# Fitting a Nanobody to a Charged and Greasy Patch

The target is 6-carboxy-5,6,7,8-tetrahydropterin synthase, and the binder is a nanobody. The site poses two problems at once. Its loops carry positive charge at Arg15, Lys22 and Arg24, beside Tyr25 and Leu26, while a neighbouring helix offers the greasy Leu73, Leu76, Leu77 and Ala80. A binder must answer both the charge and the grease.

Structures and outcomes alike are computed, not measured: each verdict reflects how favourably a structure prediction model rates that variant's interface.

Target: MFEIRWERMFDSAHRIYEHEKKCRYLHGHSYRVKVLIRGELEEHGMLVDFGILKSTIHDLLDHKVILYEKDPLVPLLEKAGQKLVVLDRNPTAENLALFIASLIIRNFENVREVEVGVFETPTQSGFVKMTRENFVEVNYKEII

Starting binder: EVQLVESGGGLVQAGGSLRLSCVASGITIDGDVLAWYRQPPGNERDWVATIPGGFTFYADSVKGRFTVSRDNAKNTLYLQMNSLEPEDTATYYCWDVDDDIWGQGTLVTVSS

The predicted pose of the binder on its target:
């Protein structure tokens, strides 16, 4: 019914862990996330509060190291006192888009559908469209 | 055969310095996360440092005194240990975290 659009930058480090591939270094990105949300208005006439979107998405991911739960680097960086977001899958642009879409659907009951683009460069992105009918849960853990 | 071989250990007085080397053969370390661990006498292995590319991370007990580095062209991991203390006495191991390969260790003894 109603639609909002939201866009934010965040800075994170990540890597893709695949046991048989080389160039498995940790590296940083300045990500841009673009979100389109459709649903029903809540009590105060908002679909989703933009400040709550910031805290739900940006503040979770910004200045964090994002890793796959099976990545052997996870326990080492935890011991090093790093702030981590650990996902049940590799933190590719596509899976980050899926994760963010999953967060939005699960945290806002009045949201019917969401489109998420995660940009590693202005022209290279992972993209997902998610509805409540095709909801995919992405499990995660914060290590602070 | 795949091997990591540490060297550079020895006896040193407190306040001294040592540089450990870990040379890999049968694999390339370029692209891999590498780490140093140490095992004090009668204790379990403790994490010392990790180098996941251009980043370095250290245990609190060695911060500011130890420096981990790598030379991918020589297939070698290094640990520069400065301001050594008797509590640094241990067998030091290198670990290729991604391939799960350990070296056999080099003994460092720091005397008072």
């Amino acid at each position: 019914m109603f639609e909002i659009r939201w866009e934010r930058m965040f800075d994170s480090a990540h890597r893709i862990y695949e046991h048989e591939k080389k160039c498995r270094y940790l590296h940083g990105h300045s990500y841009r996330v673009k979100v389109l949300i459709r649903g029903e208005l809540e009590e105060h006439g908002m679909l989703v509060d933009f400040g709550i979107l910031k805290s739900t998405i940006h503040d979770l991911l910004d200045h964090k190291v994002i890793l796959y739960e099976k990545d052997p680097l996870v326990p080492l960086l935890e011991k090093a006192g790093q702030k981590l977001v650990v996902l049940d899958r590799n933190p590719t642009a596509e899976n980050l888009a899926l994760f963010i879409a999953s967060l939005i659907i699960r945290n806002f009951e009045n949201v019917r559908e969401v489109e998420v683009g995660v940009f590693e460069t202005p022209t290279q992105s992972g993209f997902v469209k998610m509805t409540r009918e095709n909801f995919v849960e992405v499990n995660y853990k914060e290590i602070i | 055969e795949v091997q990591l071989v540490e060297s550079g250990g020895g006896l040193v007085q407190a306040g001294g310095s040592l540089r450990l080397s870990c040379v890999a053969s049968g694999i390339t370390i370029d692209g891999d996360v590498l780490a140093w661990y140490r095992q004090p006498p009668g204790n379990e292995r403790d994490w010392v440092a990790t180098i996941p590319g251009g980043f370095t991370f250290y245990a609190d007990s060695v911060k500011g005194r130890f420096t981990v580095s790598r030379d991918n062209a020589k297939n070698t991991l290094y640990l520069q240990m400065n301001s050594l203390e008797p509590e640094d006495t241990a067998t030091y191991y290198c670990w290729d975290v991604d391939d799960d390969i350990w070296g056999q260790g080099t003994l460092v003894t720091v005397s008072s």

Numbering runs sequentially along each chain. In the binder, the edited residues 28 to 33 lie in CDR1, 50 to 57 in CDR2 and 97 to 99 in CDR3. Each design below is compared with the working design, the best so far.

## T50L, P52Y and D99Y

Binder Thr50 grazes target Leu73 and Leu76. Pro52 pairs backbone to backbone with Leu26 and rests on Leu26 and Leu73. Asp99 forms salt bridges with Lys22 and Arg24. In what direction, if any, would these edits move binding?

Prediction: Sharply downward; the working design stays. The model settles on no reliable pose, so new contacts can't be read. Tyrosine is much larger than proline and may not fit at 52, though three edits changed together.

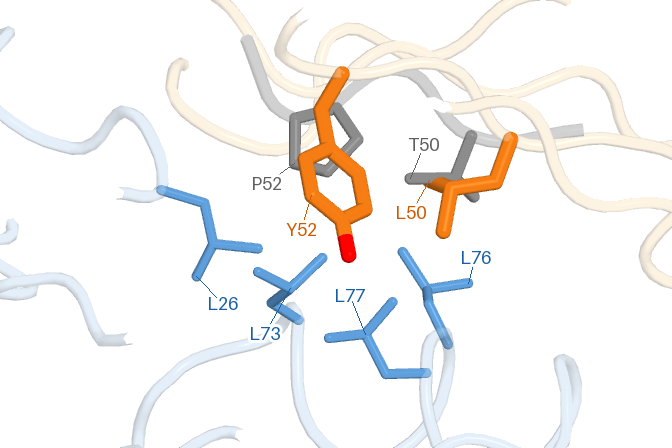
Edits T50L and P52Y near target Leu26, Leu73, Leu76 and Leu77 (old side chains gray, new orange, target blue). Throughout, dashed lines are the polar contacts of just the one model drawn; some don't hold up in repeat predictions, and the text doesn't count them.

## G31D, P52L and V97F

Gly31 bonds backbone to backbone with target Arg24, and its backbone also hydrogen-bonds to Tyr25. Pro52 holds Leu26 and Leu73; Val97 sits against Pro72 and Leu76. Is this a better or a worse binder?

Prediction: A much worse binder, so it is set aside. Its placement is too uncertain to give new contacts. G31D adds a side chain where glycine has none, which may crowd the close backbone pairing.

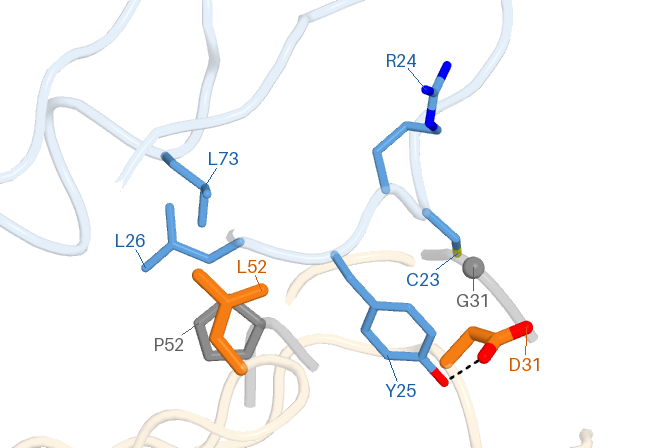
Edits G31D and P52L near target Cys23, Arg24, Tyr25, Leu26 and Leu73.

## V33N, P52L and V97W

Val33 lightly touches target Arg15, Arg24 and Leu73. Pro52 and Val97 play the roles just described. Would the edits help or hurt the interaction?

Prediction: Hurt, and badly; the working design is unchanged. No trustworthy contacts emerge. Tryptophan is far bulkier than valine and may be too big for the space at 97, but the design can't separate this from its partners.

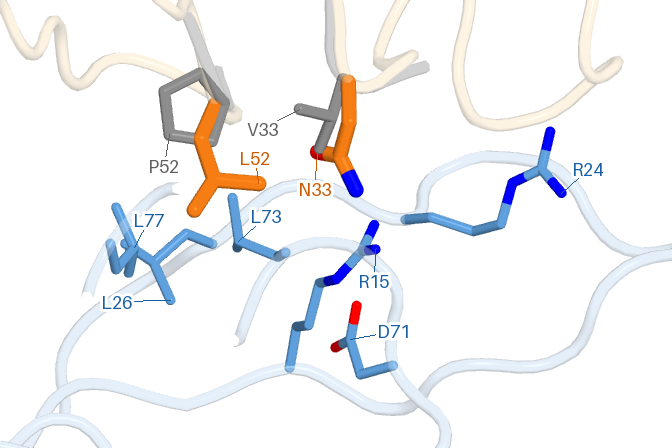
Edits V33N and P52L, laid onto the earlier design's pose, near target Arg15, Arg24, Leu26, Asp71, Leu73 and Leu77.

## T28S, G31D and P52L

Thr28 hydrogen-bonds to target Lys22 through its backbone, so its side chain isn't the group making that bond. Gly31 and Pro52 hold Arg24, Tyr25, Leu26 and Leu73 as before. How is binding affected?

Prediction: Very negatively, and nothing is carried forward. The modelled pose is again unreliable. G31D and P52L fail here with Val97 intact, so V97F isn't needed for a large loss. Which of the pair matters more stays open.

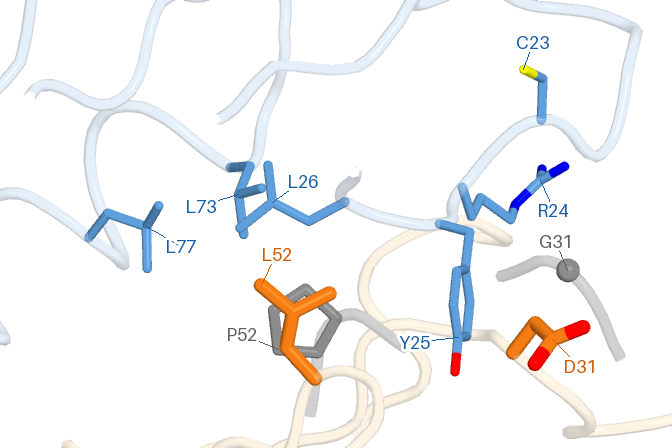
Edits G31D and P52L near target Cys23, Arg24, Tyr25, Leu26, Leu73 and Leu77.

## D30H, T50N and P52Y

Asp30 hydrogen-bonds to target Tyr25, Thr50 skims Leu73 and Leu76, and Pro52 keeps its pairing with Leu26. In what direction would this design move binding?

Prediction: Steeply downward; the working design holds. The new side chains can't be placed with confidence. T50N puts a more polar group beside two leucines, a plausible mismatch, though P52Y may matter as much.

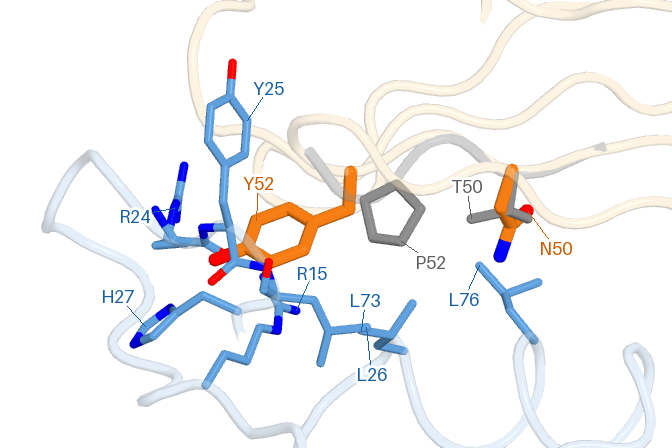
Edits T50N and P52Y, laid onto the earlier design's pose, near target Arg15, Arg24, Tyr25, Leu26, His27, Leu73 and Leu76.

## P52V, G53V and D98Y

Pro52 rests on target Leu26 and Leu73, and Gly53 only brushes Tyr25. Asp98 forms salt bridges with Arg15 and Arg24. Does this make a better or a worse binder?

Prediction: A far worse one, not kept. The model offers no dependable interface. D98Y removes a negative charge facing two arginines, a likely contributor.

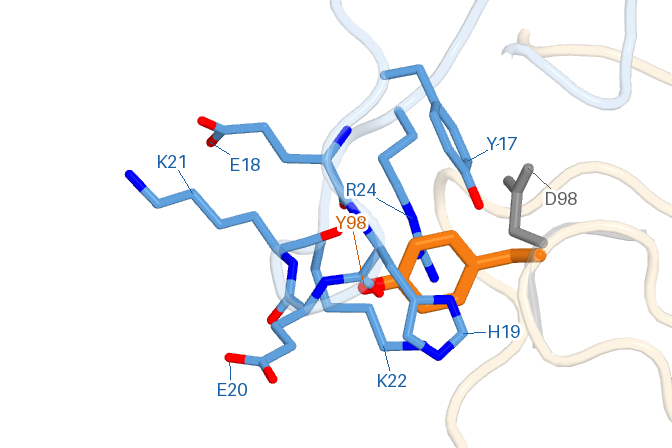
Edit D98Y, laid onto the earlier design's pose, near target Tyr17, Glu18, His19, Glu20, Lys21, Lys22 and Arg24.

## D30E, D32N and D98T

Asp30 bonds to target Tyr25, Asp32 forms salt bridges with Lys22 and Arg24, and Asp98 does so with Arg15 and Arg24. Would the edits help or hurt?

Prediction: Hurt, by a wide margin; the working design remains. Contacts are again unresolved. D30E keeps its charge, but threonine at 98 can't form a salt bridge with the arginines, which may be costly.

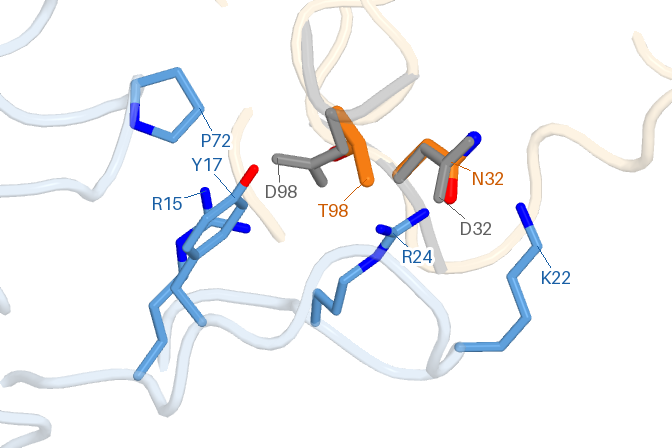
Edits D32N and D98T, laid onto the earlier design's pose, near target Arg15, Tyr17, Lys22, Arg24 and Pro72.

## G31A, P52V and D99T

Gly31 pairs with target Arg24 and Tyr25 through its backbone, Pro52 holds Leu26 and Leu73, and Asp99 bridges Lys22 and Arg24. How is binding affected?

Prediction: Strongly negatively, so the edits are dropped. No firm pose shows what replaces the old contacts. Valine is still greasy, so greasiness alone may not be what position 52 needs.

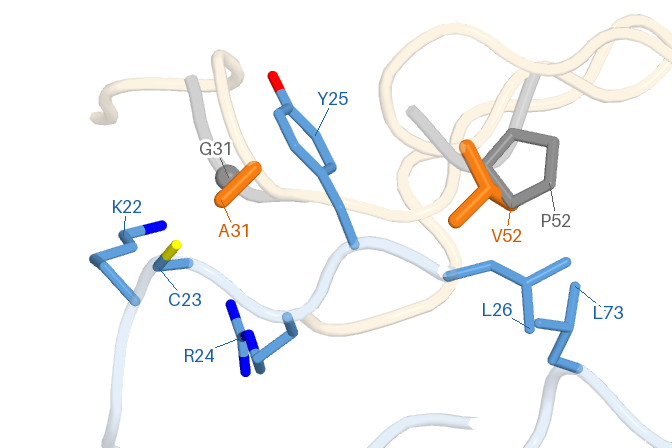
Edits G31A and P52V, laid onto the earlier design's pose, near target Lys22, Cys23, Arg24, Tyr25, Leu26 and Leu73.

## T50N, P52V and D98L

Thr50 lies at the edge of target Leu73 and Leu76, Pro52 covers Leu26 and Leu73, and Asp98 faces Arg15 and Arg24. In what direction does binding go?

Prediction: Far downward; the working design stands. The new arrangement is unclear. Leucine at 98 offers the arginines grease in place of a negative charge, a probable mismatch.

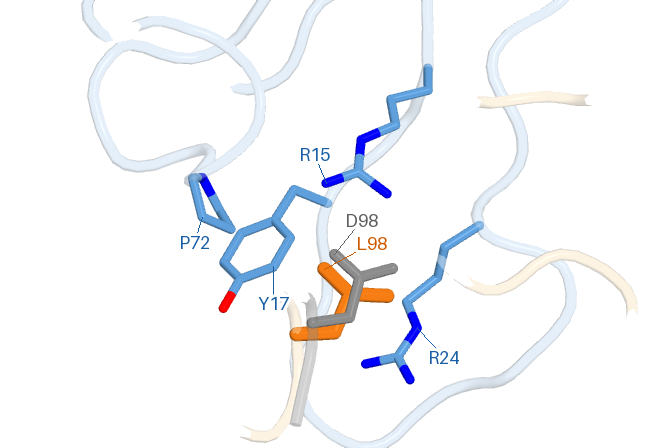
Edit D98L, laid onto the earlier design's pose, near target Arg15, Tyr17, Arg24 and Pro72.

## V33T, F55L and D99E

Val33 lightly touches target Arg15, Arg24 and Leu73. Phe55 lies against Leu26 and His27, and Asp99 bridges Lys22 and Arg24. Is the result a better or a worse binder?

Prediction: A worse binder, though not drastically so; it isn't adopted. The model can't fix the new contacts. D99E keeps the negative charge, while F55L gives up an aromatic ring, which may account for part of the loss.

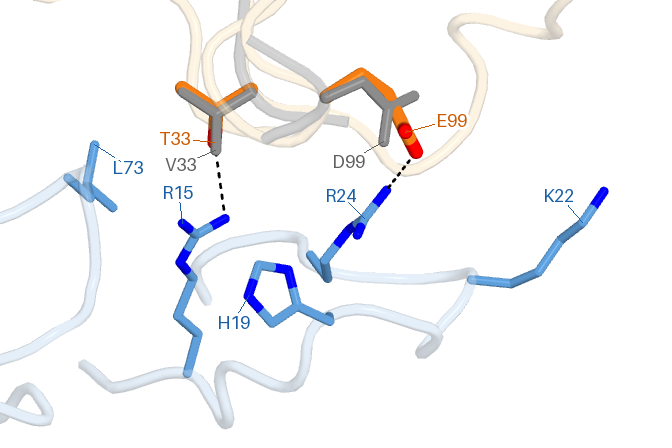
Edits V33T and D99E near target Arg15, His19, Lys22, Arg24 and Leu73.

## G53R, V97T and D98T

Gly53 barely reaches target Tyr25, Val97 covers Pro72 and Leu76, and Asp98 bridges Arg15 and Arg24. Would these edits help or hurt?

Prediction: Hurt, severely; the working design is retained. New contacts remain unknown. V97T swaps a greasy side chain for a more polar one beside Pro72 and Leu76, and D98T drops a charge, so either could contribute.

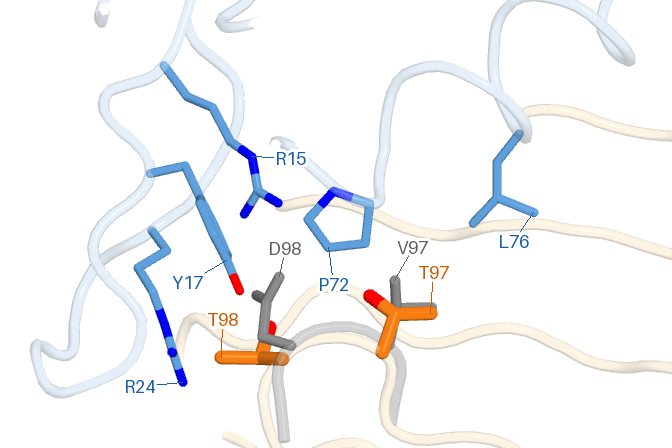
Edits V97T and D98T, laid onto the earlier design's pose, near target Arg15, Tyr17, Arg24, Pro72 and Leu76.

## G31F, V97D and D99Y

Gly31 makes its backbone bonds to target Arg24 and Tyr25, Val97 sits on Pro72 and Leu76, and Asp99 bridges Lys22 and Arg24. How is binding affected?

Prediction: Very negatively, and the design is discarded. No believable pose appears. V97D sets a charge against a greasy patch, which is likely unfavourable.

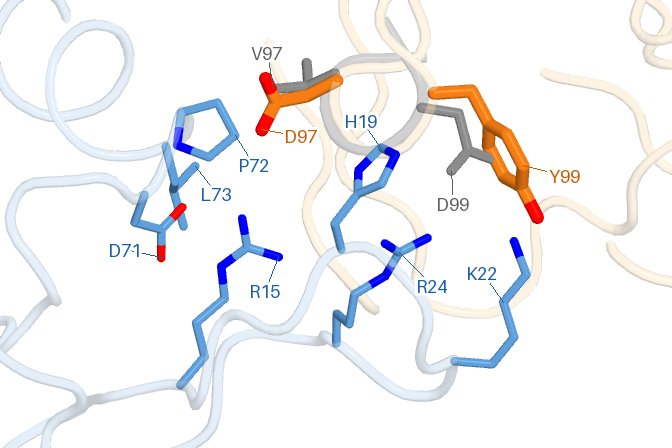
Edits V97D and D99Y, laid onto the earlier design's pose, near target Arg15, His19, Lys22, Arg24, Asp71, Pro72 and Leu73.

## D30I, G31L and D98S

Asp30 bonds to target Tyr25, Gly31 pairs with Arg24, and Asp98 bridges Arg15 and Arg24. In what direction would binding move?

Prediction: Downward by a large step; the working design is kept. The interface isn't resolved. Two acids vanish near a positively charged surface, which probably weakens the charge match.

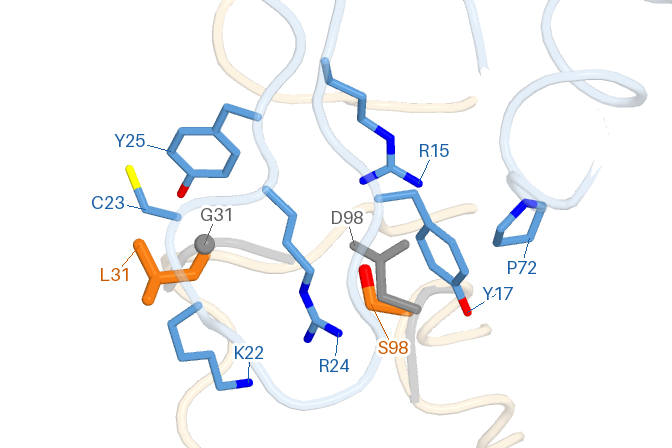
Edits G31L and D98S, laid onto the earlier design's pose, near target Arg15, Tyr17, Lys22, Cys23, Arg24, Tyr25 and Pro72.

## G31R, D32E and F57R

Gly31 bonds to target Arg24 and Tyr25, and Asp32 bridges Lys22 and Arg24. Phe57 covers Leu26, Leu77, Ala80 and Gln82. Is this a better or a worse binder?

Prediction: A much worse binder; nothing changes in the working design. Contacts can't be assigned. F57R brings a positive charge to a mostly greasy surface, a likely problem.

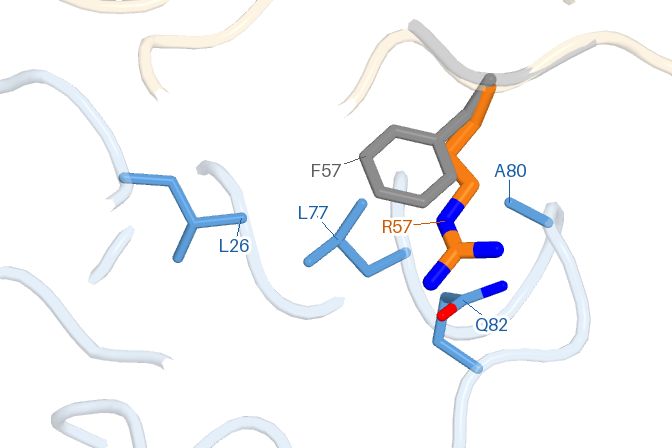
Edit F57R, laid onto the earlier design's pose, near target Leu26, Leu77, Ala80 and Gln82.

## T28W, T50I and F57L

Thr28 reaches target Lys22 through its backbone, Thr50 grazes Leu73 and Leu76, and Phe57 covers Leu26, Leu77, Ala80 and Gln82. Would these edits help or hurt?

Prediction: Help, plainly; all three edits enter the working design. Ile50 now rests on Leu76, and Leu57 keeps Ala80 and Gln82. Trp28 finds no lasting contact. Elsewhere, Val33 gains Leu73 and Asp46 a salt bridge with Lys79, while Asp30, Asp32 and Tyr37 lose their contacts with Tyr25, Lys22 and Leu76. The greasier Ile50 suits Leu76, but the gain belongs to the set.

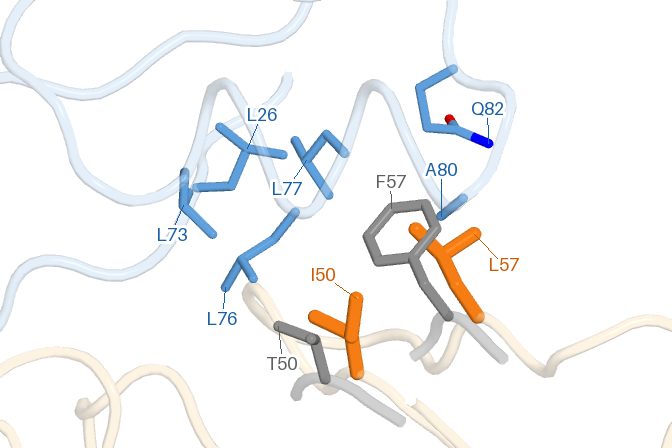
Edits T50I and F57L near target Leu26, Leu73, Leu76, Leu77, Ala80 and Gln82.

## D32N, V33P and D99R

In the new working design, Asp32 has no stable target contact, Val33 rests on target Leu73, and Asp99 forms a salt bridge with Lys21. How is binding affected?

Prediction: Very positively, and the three edits are carried forward. Asn32 lightly touches Arg24 and Tyr25, and Pro33 now lies against Arg24. Yet Arg99 sits near the like-charged Arg24, and Asp98 near the like-charged Asp71. These contacts don't explain so large a gain.

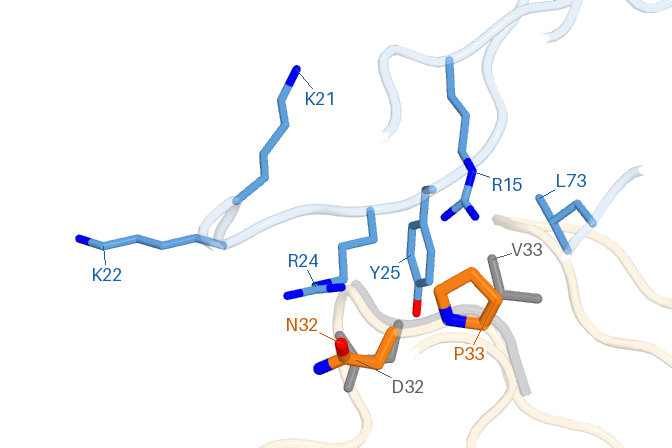
Edits D32N and V33P near target Arg15, Lys21, Lys22, Arg24, Tyr25 and Leu73.

## P33S, F55Y and V97I

Pro33 lies against target Arg24, Phe55 against Leu26, and Val97 against Pro72 and Leu76. In what direction would binding move?

Prediction: Downward, clearly but not hugely; the working design keeps its residues. Ser33 hydrogen-bonds to Arg15, Tyr55 stays on Leu26, and Ile97 adds Leu73. The crowding of Asp98 and Asp71 also disappears. Losing Pro33's contact with Arg24 may matter, but the contacts otherwise look no poorer and leave the drop largely unexplained.

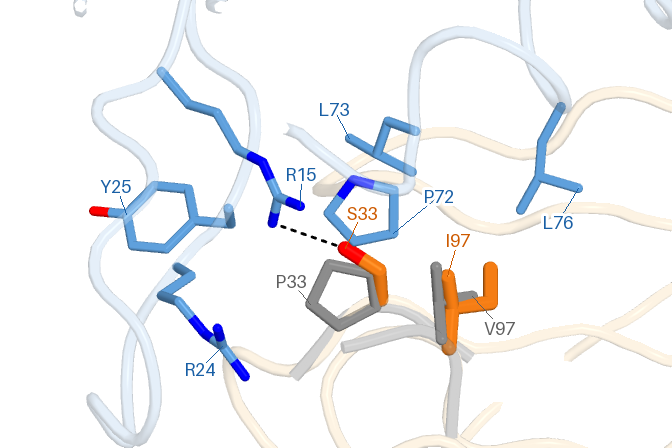
Edits P33S and V97I near target Arg15, Arg24, Tyr25, Pro72, Leu73 and Leu76.

## The best design and what the target wants

The best design overall carries T28W, T50I, F57L, D32N, V33P and D99R. It is predicted to be far better than the start, with a moderately confident interface.

Final binder: EVQLVESGGGLVQAGGSLRLSCVASGIWIDGNPLAWYRQPPGNERDWVAIIPGGFTLYADSVKGRFTVSRDNAKNTLYLQMNSLEPEDTATYYCWDVDRDIWGQGTLVTVSS

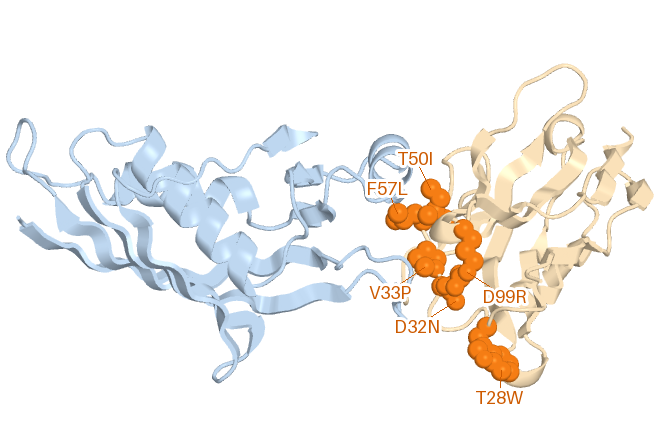
The whole final complex, target pale blue and binder pale orange, with side chains that differ from the start as orange spheres.

The predictions favor an acid at 98, facing target Arg15 and Arg24: every neutral replacement came with a large loss. They favor glycine at 31, where every added side chain fared badly, and proline at 52, against Leu26 and Leu73, where tyrosine, leucine and valine all failed. None of these was tested alone, so each lesson is strong suspicion, not proof.

Against the helix, greasy side chains look best: isoleucine at 50 on Leu76, leucine at 57 by Ala80, and valine at 97 on Pro72 and Leu76. Polar or charged residues at 97, arginine at 57 and asparagine at 50 all appear in losing sets. So do larger greasy residues at 97, so more bulk isn't a safe improvement. Phenylalanine at 55 is also worth keeping.

Positions 32, 33 and 99 depend more on their surroundings. Asparagine at 32 appears in both a losing and a winning set, proline at 33 arrived with a large gain, and arginine at 99 did too despite its nearness to Arg24. Adding negative charge everywhere is therefore too simple a rule; what the predictions favor is a well-placed acid at 98 beside a compact, greasy surface.